The binder covers a patch of helices, loops and a little strand on a bacterial DUF488 domain-containing protein, where aromatic and aliphatic side chains lie among charged ones. It is a 125-residue nanobody, numbered sequentially rather than by an antibody scheme. All structures, and all verdicts on binding, are computed rather than measured.

Target: MSKIKIAIQRAYDAPAEEEESFRVLVDRLWPRGLKKENLELDFWAKDISPSAEVRKKYHSHPDDFAAFKKSYLKELESNPNLDFLTKELGKHKRIILLYASKDKEHNNAVVLKEFLEKKMG

Starting nanobody: QVQLVESGGGLVQAGGSLRLACIASGRVSSIKIMAWFRQAPGKEREFVAAIRLRGGDIYYGESVKGRFTISRDNAKNTVYLQMNRLKPEDTAVYFCAADFVITLSLSDPGDYDFWGQGTQVTVSS

Folding the sequences together gives this model.
Amino acid sequence: MSKIKIAIQRAYDAPAEEEESFRVLVDRLWPRGLKKENLELDFWAKDISPSAEVRKKYHSHPDDFAAFKKSYLKELESNPNLDFLTKELGKHKRIILLYASKDKEHNNAVVLKEFLEKKMG
Amino acid sequence: QVQLVESGGGLVQAGGSLRLACIASGRVSSIKIMAWFRQAPGKEREFVAAIRLRGGDIYYGESVKGRFTISRDNAKNTVYLQMNRLKPEDTAVYFCAADFVITLSLSDPGDYDFWGQGTQVTVSS
Repeated sequence: MSKIKIAIQRAYDAPAEEEESFRVLVDRLWPRGLKKENLELDFWAKDISPSAEVRKKYHSHPDDFAAFKKSYLKELESNPNLDFLTKELGKHKRIILLYASKDKEHNNAVVLKEFLEKKMG
Repeated sequence: QVQLVESGGGLVQAGGSLRLACIASGRVSSIKIMAWFRQAPGKEREFVAAIRLRGGDIYYGESVKGRFTISRDNAKNTVYLQMNRLKPEDTAVYFCAADFVITLSLSDPGDYDFWGQGTQVTVSS
């Protein structure tokens, strides 16, 4: 039984010299200051990211990550790109979700990792 | 930083075949995906096919699946589109496109930074 391993990493952090991994950017906007040719990236899943509405609401209430998480998970459950994404990810043993936020504990990649682990794992 | 040049277009009878080529030059080592789009007069650009240059994954638009084949020659930085059983509705200018990043929206022309000038394919009935 193959089990997919999913990790998260800031897009600005240097990649570790480890076994081959499939690197997926999960933000809607490209990380400011990074050139496309300089980021080791296999896939940009921008259409899986939280909607502008969810992001705007969280920006207005930054102390309520639980509400953000609930809203984003609801969007993920009905996202039309989910099947294509999980099919692409399922081709690989090790996935790294890249994100730009400085908040390493409260961000969309944390939520997405939990969701994908349940759905694919 | 990337130039794409298409060739192989022309006039062909319905049921016939053509093979298009797209040669990439410039910063070719950074290209992650190459694609073909087409545009008929008065219509928007339509996704035809794409190939991921690492791993070789291939994607087709529904209207050409089973009739067209995309392939590559990495030694010549060239991607081909073999078009078989051509129909009059395949008449269009065919464009090669490329990008340094692959997105979920493979069929969205806005996700490709580099474009060729196009080559005309005309299929007569």

Each candidate is compared with its parent, the best design so far.

## Candidate 1: D99P+L104A

In CDR3, Asp99 forms a salt bridge with target Lys36, and Leu104 sits in a pocket of target Phe43, Ala45, Asp47, Asn81, Phe84 and Leu85. Predicted affinity declines from the parent. No reliable pose emerges, so an underfilled pocket and a proline-distorted loop are only possibilities.

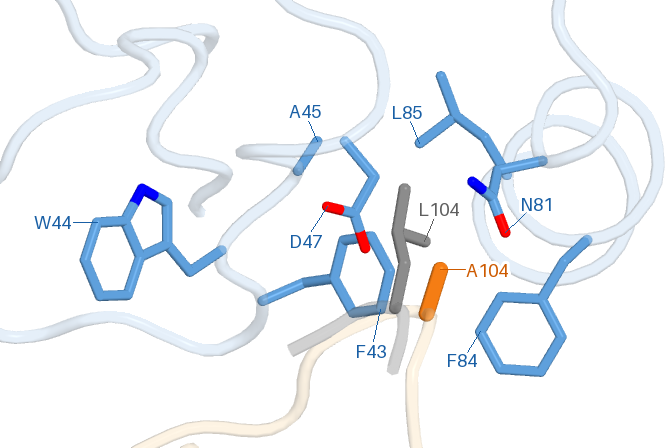
L104A beside target Phe43, Phe84 and Leu85, with the old side chain gray, the new one orange and target residues blue. The close-ups each come from a single predicted structure, whose polar contacts are dashed; the description keeps to bonds found in a majority of the models.

## Candidate 2: S30L+L104F

CDR1 Ser30 grazes target Glu37, while binder Leu104 occupies the pocket. The pair is predicted to strengthen binding and is carried forward. Leu30 rests against target Glu37, and Phe104 adds target Ile48 to the pocket contacts. Fuller packing plausibly outweighs binder Tyr59 losing target Phe84 and Glu88.

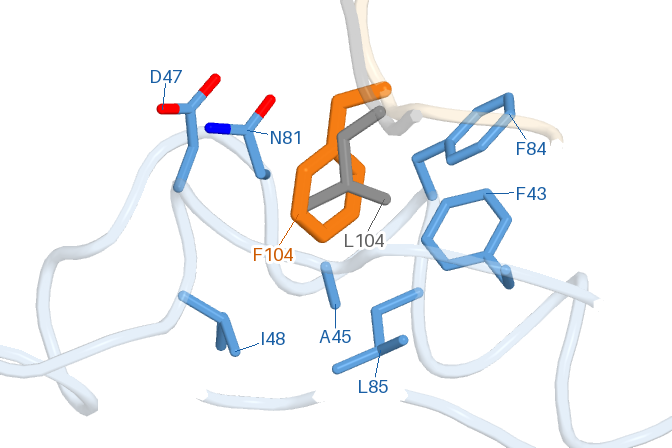
L104F among target Phe43, Ile48, Phe84 and Leu85.

## Candidate 3: I102G+F104Y

CDR3 Ile102 lies against target Phe43 and makes backbone hydrogen bonds with target Asp42 and Trp44; binder Phe104 fills the pocket. This variant is expected to show far weaker binding than the parent. It cannot be placed confidently, but glycine may loosen the backbone, and burying a hydroxyl may be costly.

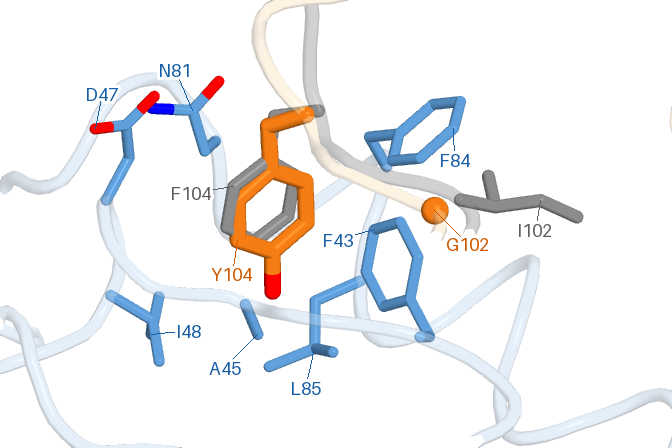
I102G+F104Y with target Phe43, Ile48 and Phe84.

## Candidate 4: I102T+S105G+D111E

Within CDR3, Ile102 pairs with the target backbone, Ser105 has no lasting contact, and Asp111 bridges to target Lys46. Modelled binding deteriorates versus the parent. Thr102 and Glu111 preserve their predecessors' interactions and Gly105 stays free, so the contacts do not explain the decline.

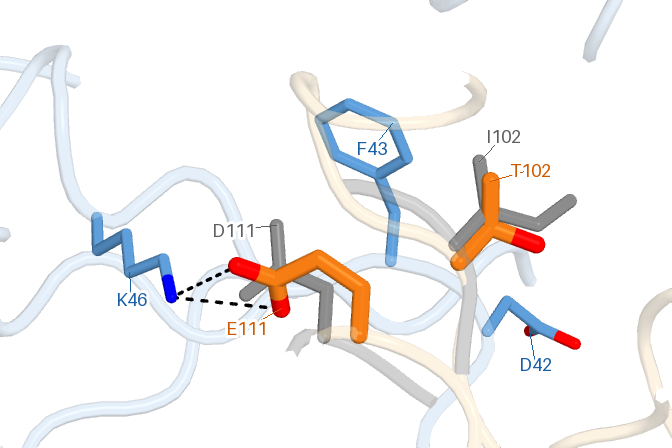
I102T+D111E with target Asp42, Phe43 and Lys46.

## Candidate 5: G55D+S105G+L106I

Gly55 in CDR2, like Ser105 and Leu106 in CDR3, has no stable target partner. Computed affinity improves over the parent, and all three mutations are kept. Asp55 forms a salt bridge with target Lys91, though near the acidic target Glu88. Gly105 remains free, and Ile106 brushes target Phe84. The new charge pair may contribute.

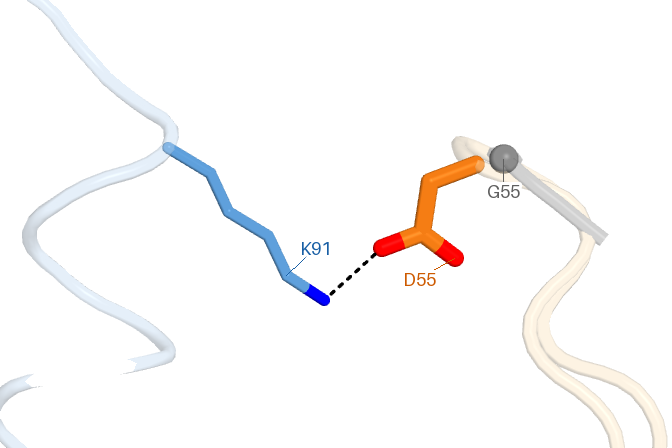
G55D beside target Lys91.

## Candidate 6: R52E+I102W

CDR2 Arg52 pairs with target Glu88 near the like-charged target Lys91, and binder Ile102 holds the target backbone. These mutations are expected to weaken binding. Glu52 disengages. Trp102 gains target Phe22, Phe84 and Glu88 but loses the hydrogen bond to target Asp42, and binder Asp55 loses its salt bridge. The extra packing apparently cannot compensate.

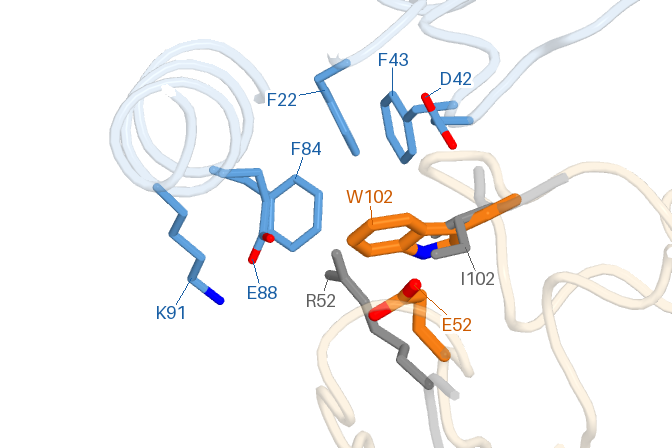
R52E+I102W with target Phe22, Asp42, Phe84 and Glu88.

## Candidate 7: L30S+R54N+V101I

Binder Leu30 touches target Glu37, CDR2 Arg54 bridges to target Glu20 and Asp42, and CDR3 Val101 nestles among target Lys36, Leu41, Phe43 and Trp44. The variant is predicted to bind more weakly than the parent. Ser30 lets go, Asn54 forfeits the salt bridges, and Ile101 loses target Trp44. Any of these losses could matter.

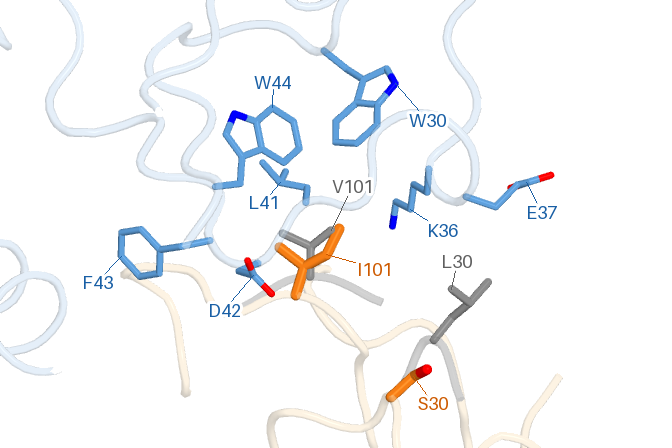
L30S+V101I with target Lys36, Glu37, Leu41 and Trp44.

## Candidate 8: R54Y+I102V+T103A

Binder Arg54 and Ile102 both engage target Asp42, while CDR3 Thr103 skims target Phe43 and Trp44. Predicted binding deteriorates sharply. Tyr54 exchanges salt bridges for contacts with target Phe22 and Glu88, Val102 loses the backbone bond to target Asp42, and Ala103 meets target Trp44. A looser hold around that aspartate may be responsible.

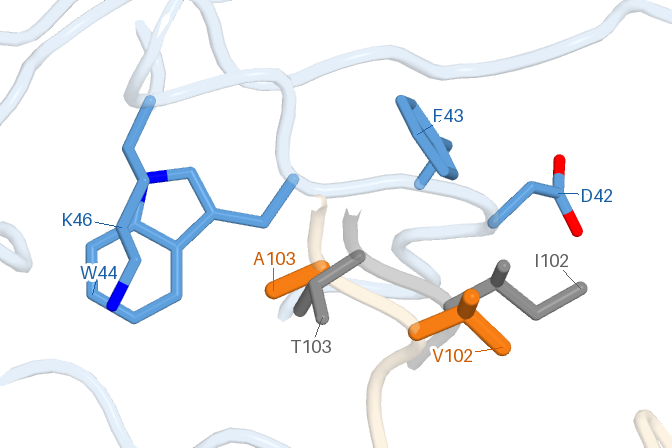
I102V+T103A with target Asp42, Phe43 and Trp44.

## Candidate 9: D99N+F100L+I102M

In CDR3, Asp99 pairs with target Lys36, Phe100 lies across target Lys36 and Glu37, and Ile102 holds the target backbone. Computed affinity shows no real departure from the parent, which is retained. Asn99 and Leu100 make only glancing contact, whereas Met102 keeps the backbone bonds and packing. The Asp99 salt bridge seems dispensable in this combination.

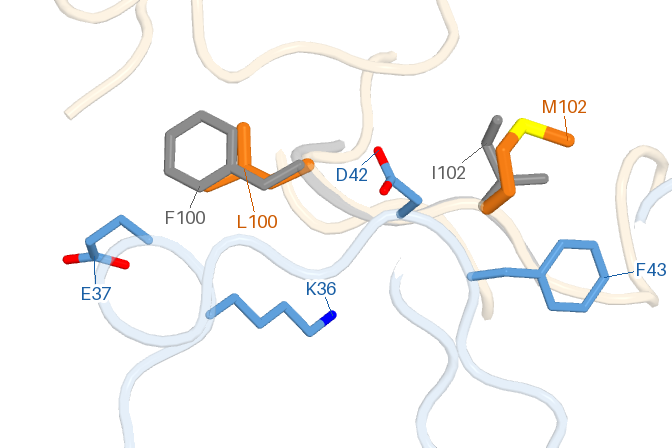
F100L+I102M with target Lys36, Glu37, Asp42 and Phe43.

## Candidate 10: Y59M+F100A

CDR2 Tyr59 grazes target Phe84, and binder Phe100 covers target Lys36 and Glu37. The pair is predicted to weaken binding greatly. Met59 has no partner, Ala100 scarcely reaches the target, and binder Arg27 loses target Glu37. Alanine may be too small where leucine sufficed, or the tyrosine may matter more than its contact suggests.

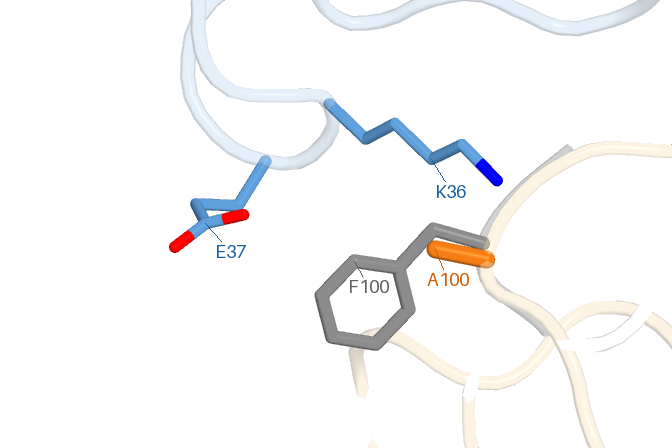
F100A beside target Lys36 and Glu37.

## Candidate 11: M34S+R52L

CDR1 Met34 makes no consistent contact, while binder Arg52 bridges to target Glu88 near target Lys91. This variant is expected to bind more strongly, and it becomes the parent. Ser34 stays uninvolved and Leu52 only brushes target Glu88, but binder Arg54 gains target Ser21, Phe22 and His92. That shift, or relieved repulsion, may outweigh the salt bridges lost by binder Asp55 and Asp111.

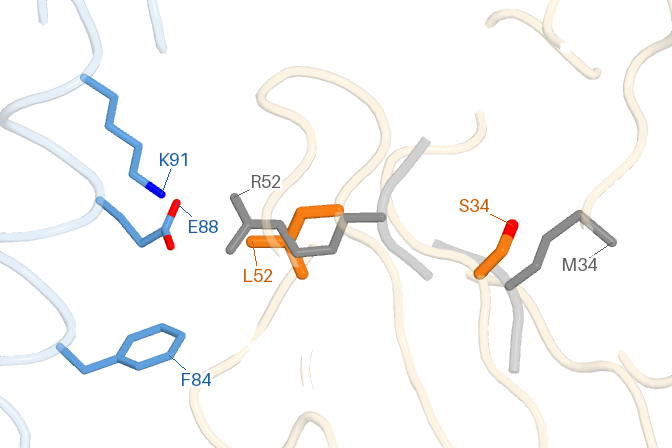
M34S+R52L with target Phe84, Glu88 and Lys91.

## Candidate 12: F104L+D113V

In CDR3, Phe104 fills the pocket and Asp113 pairs with target Lys36. Modelled binding deteriorates severely versus the parent. Leu104 reaches the same pocket residues with less bulk, while Val113 hardly meets the lysine. The lost charge pair and a looser fit are both plausible causes.

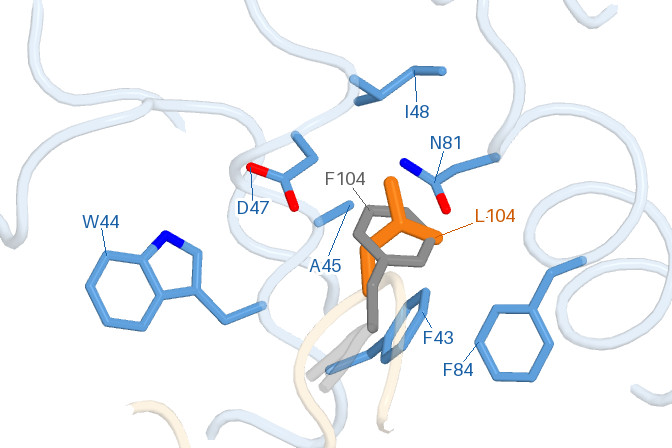
F104L among target Phe43, Trp44, Ile48 and Phe84.

## Candidate 13: D57N+D113T

CDR2 Asp57 bridges to target Lys91 near target Glu88, and binder Asp113 bridges to target Lys36. Predicted affinity declines steeply. Asn57 hydrogen-bonds to target Glu88 and Lys91, while Thr113 only skims target Lys36. Neutral polar groups appear unable to replace one or both carboxylates.

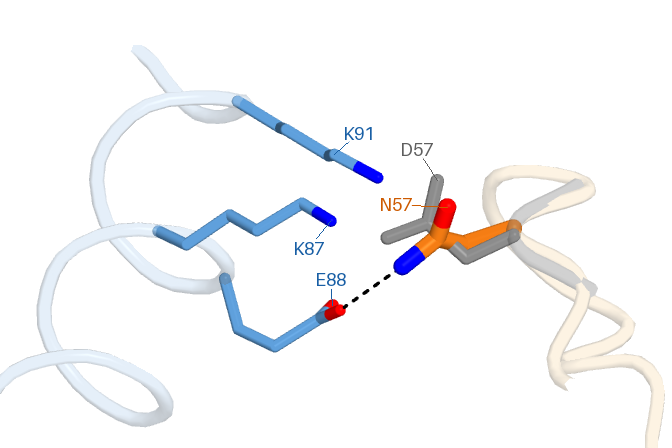
D57N beside target Lys87, Glu88 and Lys91.

## Candidate 14: I106F+D111E

In this parent, neither Ile106 nor Asp111 of CDR3 holds the target steadily. The mutations are expected to strengthen binding and are kept. Phe106 settles against target Phe84, and Glu111 restores the salt bridge to target Lys46. Longer reach probably helps, although D111E also featured in the weaker candidate 4, where that bridge already existed.

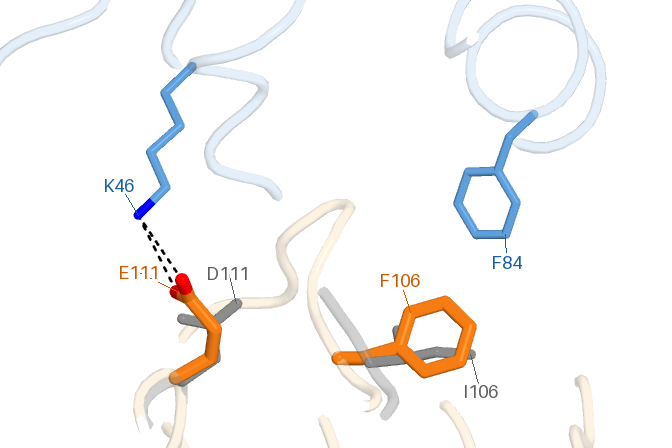
I106F+D111E with target Lys46 and Phe84.

## Candidate 15: K32V+V101F

CDR1 Lys32 hydrogen-bonds to the backbone of target Leu41 and pairs with target Asp42; binder Val101 contacts target Lys36, Leu41, Phe43 and Trp44. The variant is predicted to show weaker binding than the parent. Val32 loses the polar interactions, and Phe101 trades target Phe43 for target Trp30 and Asp42. Lost charge or excess bulk could explain this.

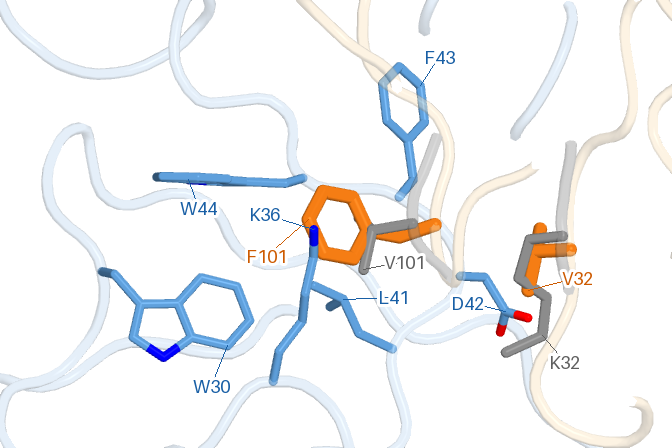
K32V+V101F with target Trp30, Leu41, Asp42 and Phe43.

## What the target wants

Candidate 14 is the best design, with predicted binding far better than the start. It carries S30L+M34S+R52L+G55D+L104F+S105G+L106F+D111E.

Final nanobody: QVQLVESGGGLVQAGGSLRLACIASGRVSLIKISAWFRQAPGKEREFVAAILLRDGDIYYGESVKGRFTISRDNAKNTVYLQMNRLKPEDTAVYFCAADFVITFGFSDPGEYDFWGQGTQVTVSS

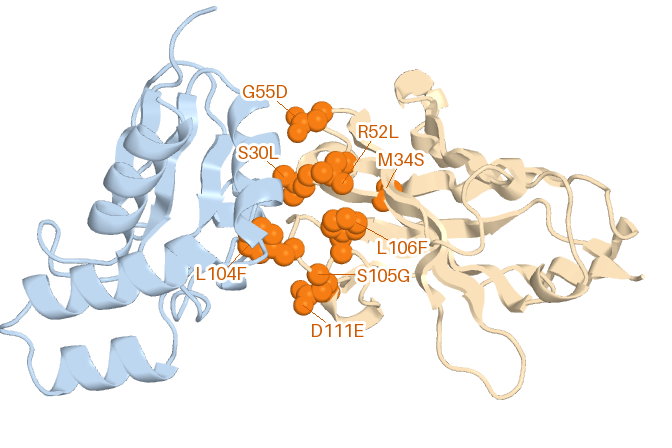
The final complex, with the target pale blue, the binder pale orange and side chains that differ from the start as orange spheres.

No mutation was tested alone, so individual preferences are inferences. The predictions favor a hydrophobic CDR3 core: Phe104 in the pocket, Phe106 against target Phe84, a compact Val101, and phenylalanine or leucine at 100. Isoleucine or methionine suits binder position 102, whose backbone pairs with target Asp42 and Trp44.

Around that core, they favor leucines at binder positions 30 and 52, along with complementary charges. Binder Asp113, Glu111 and Asp57 face target Lys36, Lys46 and Lys91 respectively, while binder Lys32 and Arg54 meet target Asp42. The predictions disfavor combinations that neutralize binder positions 32, 54, 57 or 113, shrink 100 to alanine, disturb the backbone pairing at 102, or put a smaller or hydroxyl-bearing side chain at 104.